# Mutating a minibinder against a DUF1850 protein

The target is a DUF1850 domain-containing protein from Pseudomonadota, possibly a single domain of it.

Target sequence: MLLVPMVLLAAPVSAFSDSGSQGSVPQADTSQERTNSDAPLKNADAGSENRVLEVRDRSDRLLVSLPMPQGEGWCLEWNHSVEGFAVLDCYRNEHGRMVLESSHQPDFAAGLGHVPGRGRQVSDGHGGYWIKDIHEPVPGDRYLLRVGAPRVNHRLVVEDKTISLSDLAAGQRVSIGLRPVPAV

Starting minibinder, 68 residues: MDKEFAEGFLKKLEKMSTKSVESLLEEAEDNPNGMPGIISLIKGFPTFEQKAQFYKDLLKYELEKKKQ

Folding the sequences together gives this model.
Amino acid sequence: MLLVPMVLLAAPVSAFSDSGSQGSVPQADTSQERTNSDAPLKNADAGSENRVLEVRDRSDRLLVSLPMPQGEGWCLEWNHSVEGFAVLDCYRNEHGRMVLESSHQPDFAAGLGHVPGRGRQVSDGHGGYWIKDIHEPVPGDRYLLRVGAPRVNHRLVVEDKTISLSDLAAGQRVSIGLRPVPAV
Amino acid sequence: MDKEFAEGFLKKLEKMSTKSVESLLEEAEDNPNGMPGIISLIKGFPTFEQKAQFYKDLLKYELEKKKQ
Repeated sequence: MLLVPMVLLAAPVSAFSDSGSQGSVPQADTSQERTNSDAPLKNADAGSENRVLEVRDRSDRLLVSLPMPQGEGWCLEWNHSVEGFAVLDCYRNEHGRMVLESSHQPDFAAGLGHVPGRGRQVSDGHGGYWIKDIHEPVPGDRYLLRVGAPRVNHRLVVEDKTISLSDLAAGQRVSIGLRPVPAV
Repeated sequence: MDKEFAEGFLKKLEKMSTKSVESLLEEAEDNPNGMPGIISLIKGFPTFEQKAQFYKDLLKYELEKKKQ
């Protein structure tokens, strides 16, 4: 449903969004699982902790808006300027809070993850490594990013979608964070 | 302060070219959260911004050494 504009500057119709479908919008069927009557216990807890992932520019203009239910996550990926290595920092909505969960880093940082309490380091076999189980809460559930040039290509990776922030806002400072779901 | 992080990171930076270390510093100055995975490993500071500054200070320190 939410087409949103959000997605890109091309927030066009590319409606992109979840429905790339369509010339004219059906607009209707957001209530896919009308199971509201079937799973009361879990829905109550999960609903209150659902969020929206938002990217906003310095003028508070909304550039990206994506549903981010509790337990779901995303990564910020970009090309390391020196080696072209794709770096990822991956976050999750943990009970309504933004938490850095894992990171994929080039080899030059590999020795930094051996200290207990600093996550779990796992080699990727290609000269990089993952730091997993980080569990670092992001204070305020958002942080600032100065968006890189096209060659850096800061991009959000969510499920099967990739949204280039560098295409939208290269050179600009944006905030990336979780917000409560707006009342419908 | 995180002496263990500093010692390990400086050892890695010492083996990198001056140009590579300069590029890391440019990324960190343009984008204090640009390496949040690495920066999150730093201990001994109450805020992410202070960790990021410590990270940048180590890069600057190494660059000064390489220029001498």

The site combines target strands, which carry Asp89, Glu136 and Tyr143 to Arg146, with helical Phe108 and the loop residues Leu112 and Arg118. Initially, binder Phe9, Leu24 and Ile38 gather around target Phe108. The backbone of binder Gly37 hydrogen-bonds to target Asp89, and binder Asp2 forms a salt bridge with target Arg118.

All structures and outcomes here are computed predictions, untested by experiment.

## Round 1: p.Ser23Asp and p.Gln50Glu

Binder Ser23, in helix 2, grazes target Ser81 and Val82, while Gln50, in helix 4, has no lasting partner. The pair seems to hurt predicted binding and is dropped. The variant cannot be placed reliably on the target, and neither mutation can be blamed alone.

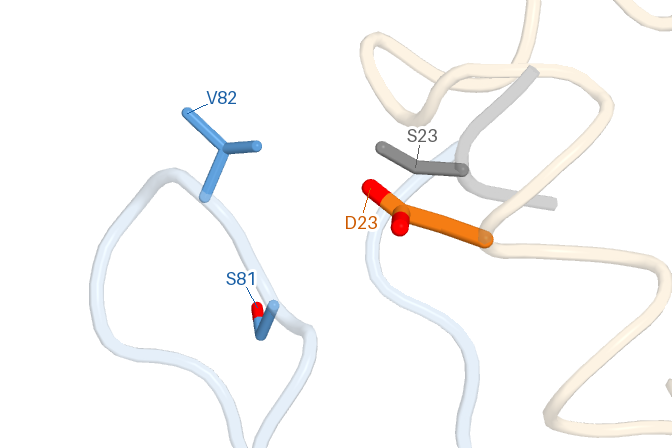
The p.Ser23Asp mutation, old side chain gray and new orange, with target Ser81 and Val82 in blue. In every panel, a dashed line is a polar contact in that particular model; some don't hold up in repeat predictions, and the text doesn't count them.

## Round 2: p.Met16Asp

Met16 lies in a binder loop without steady target contact. Engineered into the running best, p.Met16Asp loosens predicted binding, so the starting design stays. No dependable pose emerges, and the contacts do not explain the loss.

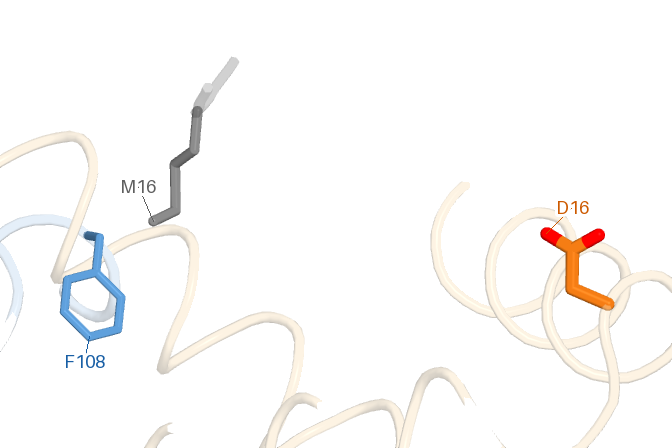
The p.Met16Asp variant laid onto the earlier pose, with target Phe108.

## Round 3: p.Glu4Met and p.Met35Tyr

Binder Glu4, in helix 1, brushes target Val115 and Arg118, and loop residue Met35 just reaches target Asp89. Modelled engagement of the target intensifies, and this variant becomes the running best.

Met4 now rests on target Val115. Tyr35 lies against target Trp78 and Leu145 and hydrogen-bonds to His154. Both mutations plausibly bury more nonpolar surface, although their contributions cannot be separated.

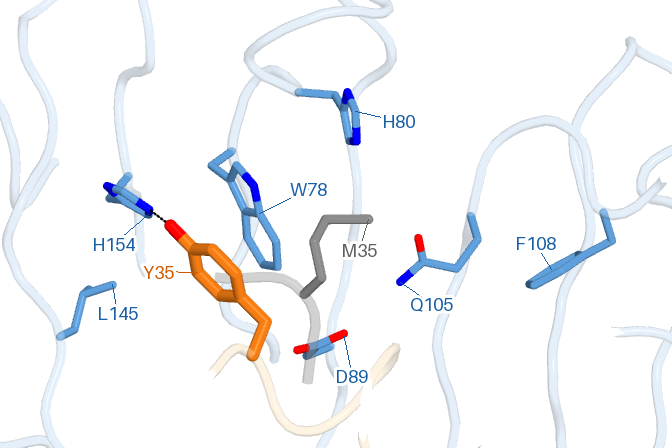
The p.Met35Tyr mutation, with target Trp78, Asp89, Leu145 and His154.

## Round 4: p.Tyr35Phe

This mutation keeps the binder ring that meets target Trp78 and Leu145 but removes its hydroxyl, the likely partner of target His154. If it were made, binding would probably be greatly improved, and Phe35 is carried forward.

The pose shifts, and the ring contacts target Leu76, Trp78, Tyr143 and Leu145 without the hydrogen bond. A buried hydroxyl must give up its water, and in this greasy patch the bond may not have repaid that cost.

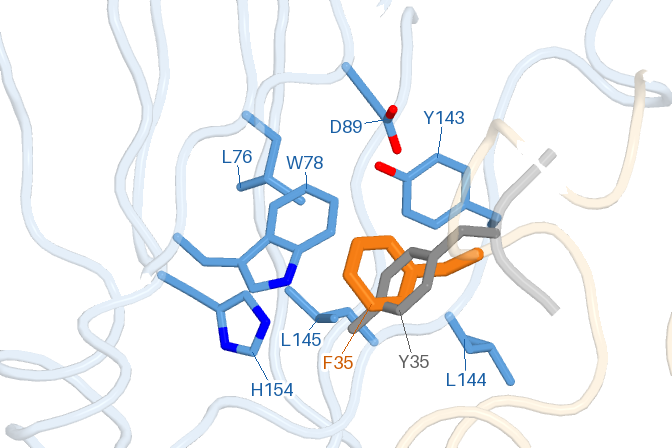
The p.Tyr35Phe mutation, old binder laid onto the new pose, with target Leu76, Trp78, Tyr143 and Leu145.

## Round 5: p.Met1Glu

The binder's N-terminal Met1 leans on target Pro12. Glutamate here seems to hurt predicted binding badly and is discarded. Glu1 finds no steady partner and the binder moves, perhaps because a charged side chain cannot replace a nonpolar contact with proline.

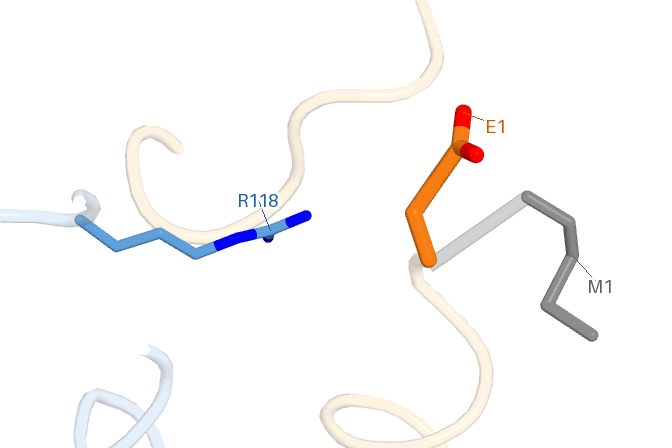
The p.Met1Glu mutation, old binder laid onto the new pose, with target Arg118.

## Round 6: p.Asn31Asp

Binder loop residue Asn31 touches target Leu145 and hydrogen-bonds to the backbone of Arg146. Built into the running best, p.Asn31Asp sharply loosens modelled binding and is not kept.

In a shifted pose, Asp31 still bonds to target Arg146 but leaves Leu145. A carboxylate may be poorly suited to the edge of this hydrophobic patch, even with an arginine nearby.

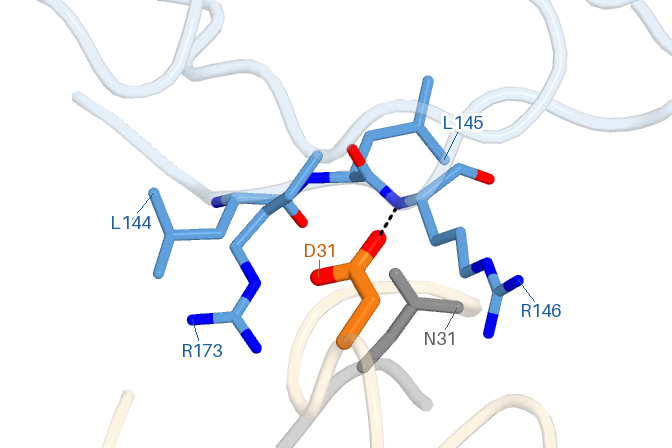
The p.Asn31Asp mutation, with target Leu144, Leu145, Arg146 and Arg173.

## Round 7: p.Glu27Trp

Glu27, in binder helix 2, hydrogen-bonds to target Trp78. Predicted engagement by the tryptophan variant wanes steeply, so Glu27 stays.

Trp27 contacts target Trp78, Leu145 and His154, hydrogen-bonding to the histidine. However, the pose shifts: binder Phe35 loses target Leu76, and binder Asp30 and Asn31 lose hydrogen bonds. The bulky indole may compete for a patch that its neighbours already use.

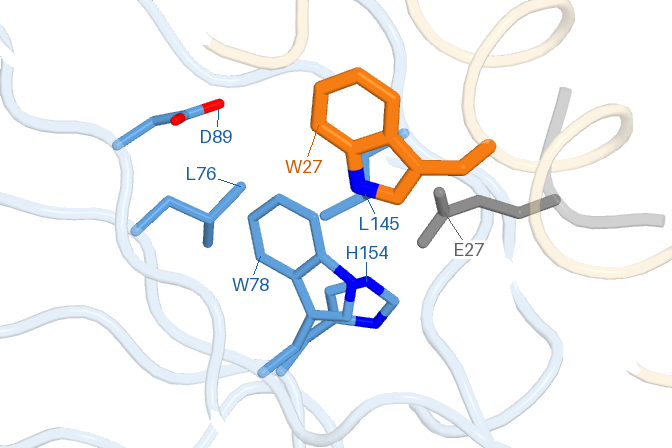
The p.Glu27Trp mutation, with target Leu76, Trp78, Leu145 and His154.

## Round 8: p.Ser20Glu

Ser20, also in binder helix 2, hydrogen-bonds to target Glu83. With p.Ser20Glu, binding is expected to be severely compromised, and serine is retained.

Glu20 only skims target Val82, and binder Phe35 slips off target Leu76 and Leu145. Repulsion between the two glutamates is a likely cause of the displacement.

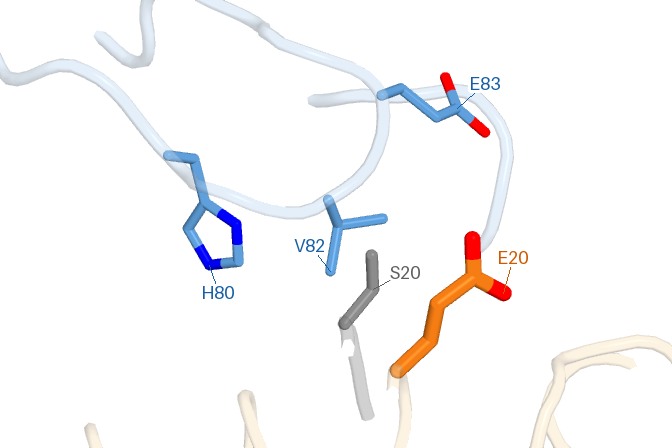
The p.Ser20Glu mutation, with target His80, Val82 and Glu83.

## Round 9: p.Phe35Lys

Binder Phe35 sits among target Leu76, Trp78, Tyr143 and Leu145. Lysine appears to do great harm to predicted binding and is rejected. With no trustworthy pose to inspect, the likeliest reading is that the patch loses its aromatic partner and cannot comfortably bury a charge.

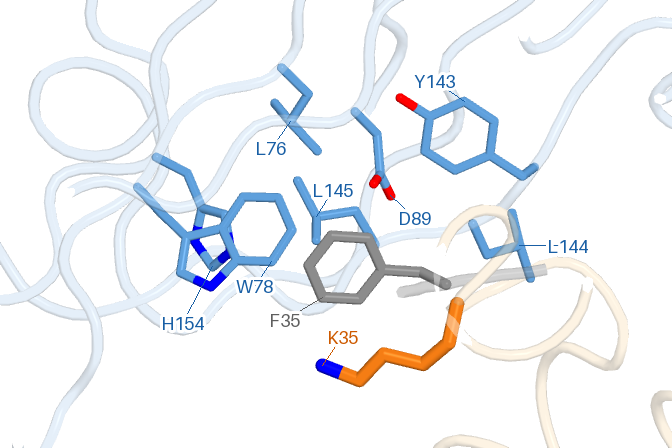
The p.Phe35Lys mutation, with target Leu76, Trp78, Tyr143 and Leu145.

## Round 10: p.Glu27Gln and p.Asn33Gly

Binder Glu27 hydrogen-bonds to target Trp78, and binder loop residue Asn33 rests on target Leu144. Introduced together, these mutations greatly loosen computed binding, and neither is kept.

The pose changes, leaving both new residues with only glancing contacts. Glutamine is a weaker hydrogen-bond acceptor and glycine may slacken the loop, so either could be responsible.

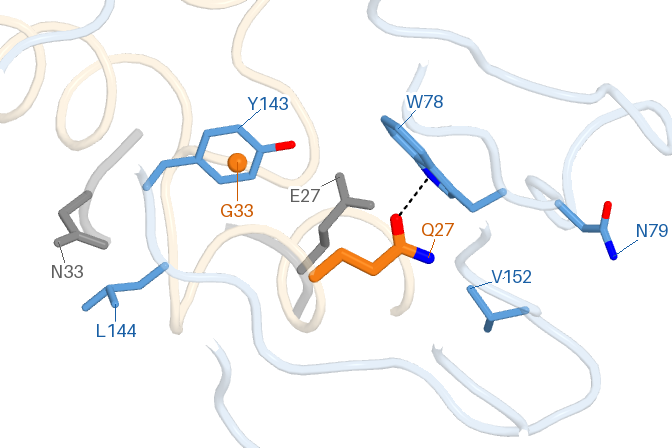
The p.Glu27Gln and p.Asn33Gly mutations, with target Trp78, Tyr143 and Leu144.

## Round 11: p.Met1Phe and p.Lys43Tyr

Binder Met1 touches target Pro12, while binder loop residue Lys43 hydrogen-bonds to the backbone of target Pro116. Modelled engagement by the double variant falls markedly, and the running best stands.

Phe1 has no stable contact. Tyr43 bonds to the backbone of target Gly117 and Arg118, and binder Phe48 gains packing as the pose moves. Losing target Pro12 may outweigh these gains, though the pairing leaves the cause open.

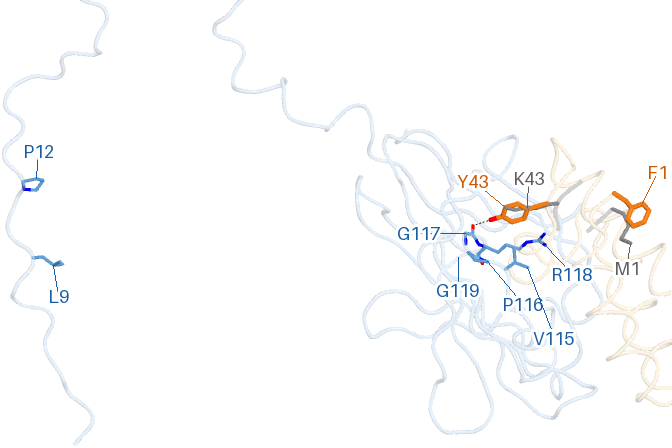
The p.Lys43Tyr and p.Met1Phe mutations, with target Pro12, Pro116, Gly117 and Arg118.

## Round 12: p.Met1Ile and p.Asp2Gly

Here binder Met1, on target Pro12, changes along with Asp2, the salt-bridge partner of target Arg118. If both mutations were made, binding would probably be much weaker, so they are set aside.

Neither new residue holds the target, and binder Met4 loses target Val115. The N-terminus seems to come unmoored, possibly through lost charge pairing, lost packing or both.

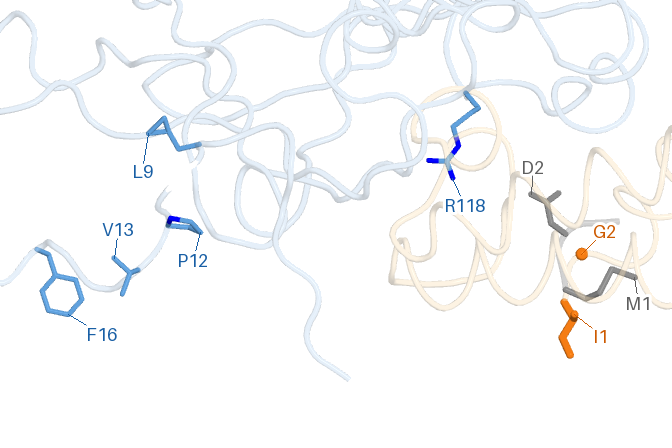
The p.Met1Ile and p.Asp2Gly mutations, with target Leu9, Pro12 and Arg118.

## Round 13: p.Pro36Arg

Pro36, in the loop before binder helix 3, lies against target Trp78. Arginine seems to help predicted binding and joins the running best.

Arg36 reaches target Val138 and Tyr143 without a salt bridge, suggesting that its length or a freer backbone matters more than its charge. In the new pose, binder Glu27 bonds to target Ser81 and binder Ser40 meets target Ile134. Binder Lys19, Ser20 and Ser23 lose contacts, as in several unfavorable rounds, so those losses alone are unlikely to explain the earlier results.

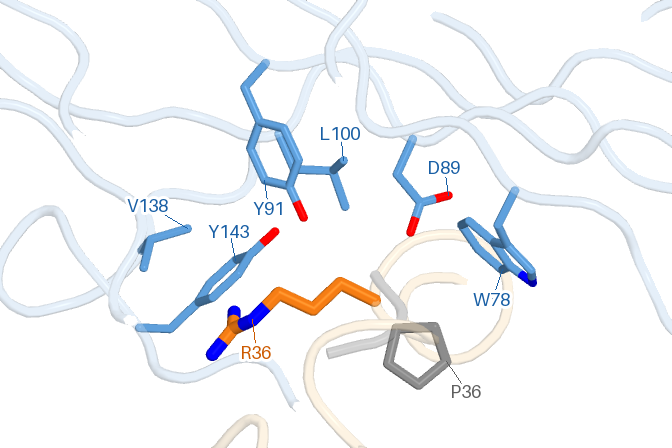
The p.Pro36Arg mutation, with target Trp78, Val138 and Tyr143.

## Round 14: p.Gly37Lys

Gly37, in binder helix 3, hydrogen-bonds through its backbone to target Asp89. Placed in the running best, p.Gly37Lys drastically loosens predicted binding and is dropped. No reliable pose results. Lysine might have paired with the aspartate, but there is probably too little room for it.

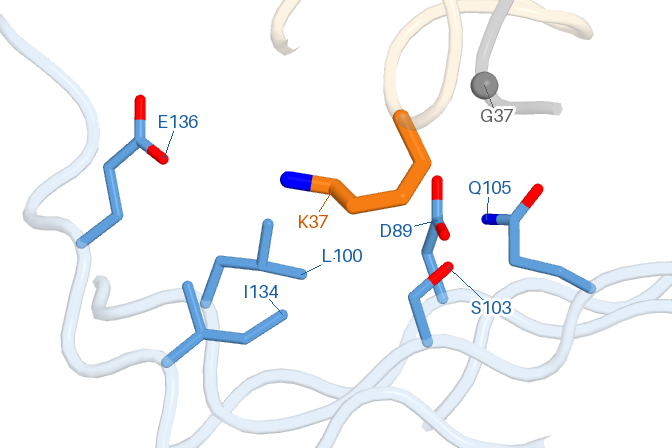
The p.Gly37Lys mutation, with target Asp89, Leu100, Ser103 and Gln105.

## Round 15: p.Gly37Thr and p.Lys43Asp

Binder Gly37 bonds to target Asp89, and binder Lys43 now bonds to the backbone of target Gly117 and lies along Arg118. Computed engagement by this variant wanes, and both original residues stay.

Thr37 hydrogen-bonds to target Asp89 and Ser103, but Asp43 scarcely reaches target Arg118. The shifted binder also loses the contacts of Phe9 with target Phe108 and of Asn31 with target Leu145. Crowding at position 37 or shorter reach at 43 could account for this.

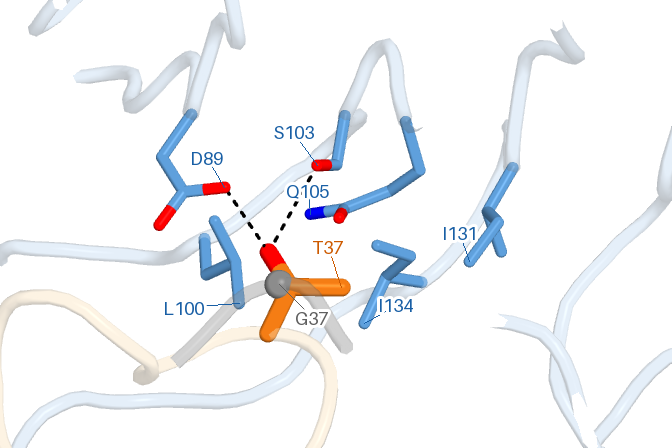
The p.Gly37Thr mutation, with target Asp89, Ser103 and Gln105.

## Round 16: p.Gly37Pro

Proline replaces the same binder glycine, whose backbone bonds to target Asp89. Binding is predicted to be heavily compromised, and glycine remains. The variant has no convincing pose. Proline adds bulk and lacks the amide hydrogen that this bond needs, and both probably count against it.

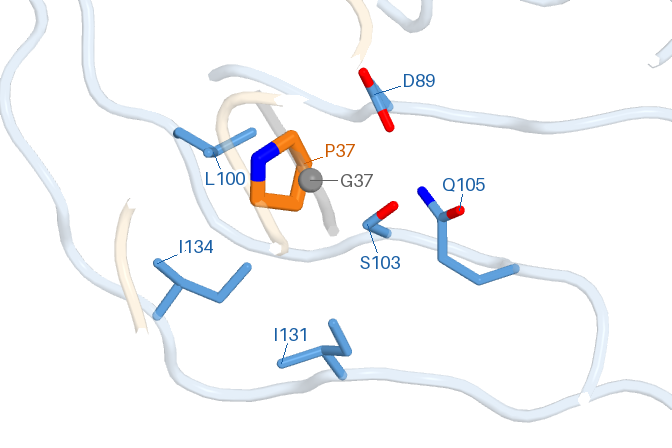
The p.Gly37Pro mutation, with target Asp89, Leu100 and Ser103.

## Round 17: p.Asn31Phe and p.Arg36Met

Binder Asn31 touches target Leu145 and Arg146, bonding to the latter's backbone, while binder Arg36 rests on target Val138 and Tyr143. The pair seems to help predicted binding and is carried forward.

The pose shifts, and Phe31 covers target Leu76, Trp78 and Leu145, while Met36 merely brushes target Asp89. Binder Phe35 now lies on target Glu136, Val138, Pro139 and Tyr143, and binder Phe9 and Lys12 gain target Leu112. Wider aromatic coverage is a plausible explanation, but neither mutation is tested alone.

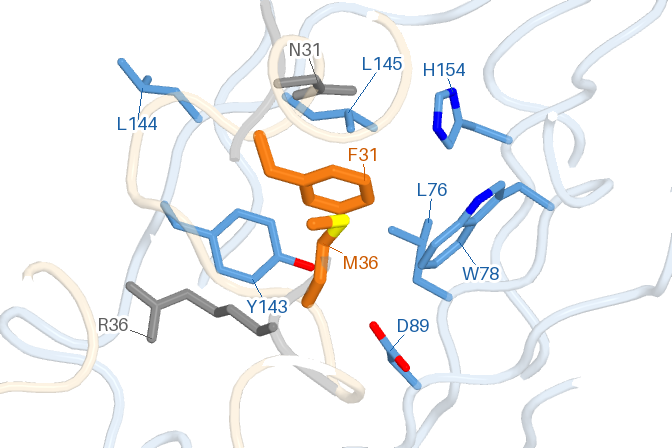
The p.Asn31Phe and p.Arg36Met mutations, with target Leu76, Trp78, Asp89 and Leu145.

## The resulting design

The round 17 variant is the overall best, with predicted binding far better than at the start. Its net mutations are p.Glu4Met, p.Asn31Phe, p.Met35Phe and p.Pro36Met.

Final sequence: MDKMFAEGFLKKLEKMSTKSVESLLEEAEDFPNGFMGIISLIKGFPTFEQKAQFYKDLLKYELEKKKQ

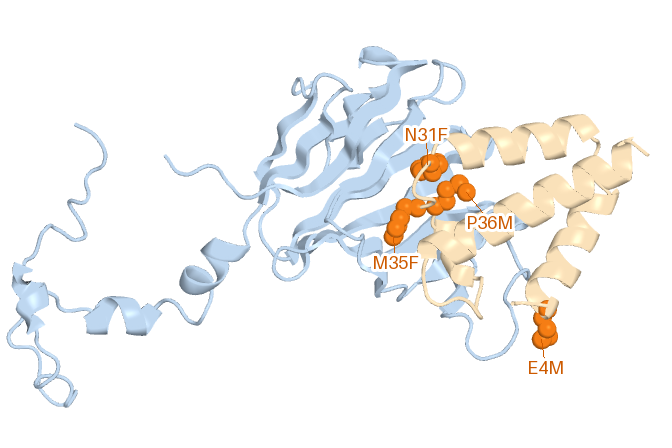
The final complex, target pale blue and binder pale orange, with side chains that differ from the start as orange spheres.

## What this target wants from a binder

The predictions favor nonpolar rings over the target surface formed by Leu76, Trp78, Tyr143 and Leu145. The clearest case is binder position 35, where phenylalanine far outperforms tyrosine and lysine. Binder Phe31 and Met4 also supply hydrophobic packing, though each arrives with another mutation. At position 36, arginine is preferred to proline, and methionine serves alongside Phe31.

Around this core, the models favor keeping binder Gly37 for its close backbone approach to target Asp89, Glu27 for target Trp78, and a small serine at position 20. Binder Met1, Asp2, Asn33 and Lys43 also look worth keeping, although that evidence comes mostly from paired mutations.

The predictions disfavor aspartate at binder position 31 and lysine at 35, both beside the hydrophobic patch, as well as acids at 1, 16 and 20 and added bulk at 27 or 37. New local contacts appear to help only when the rest of the interface can accommodate them.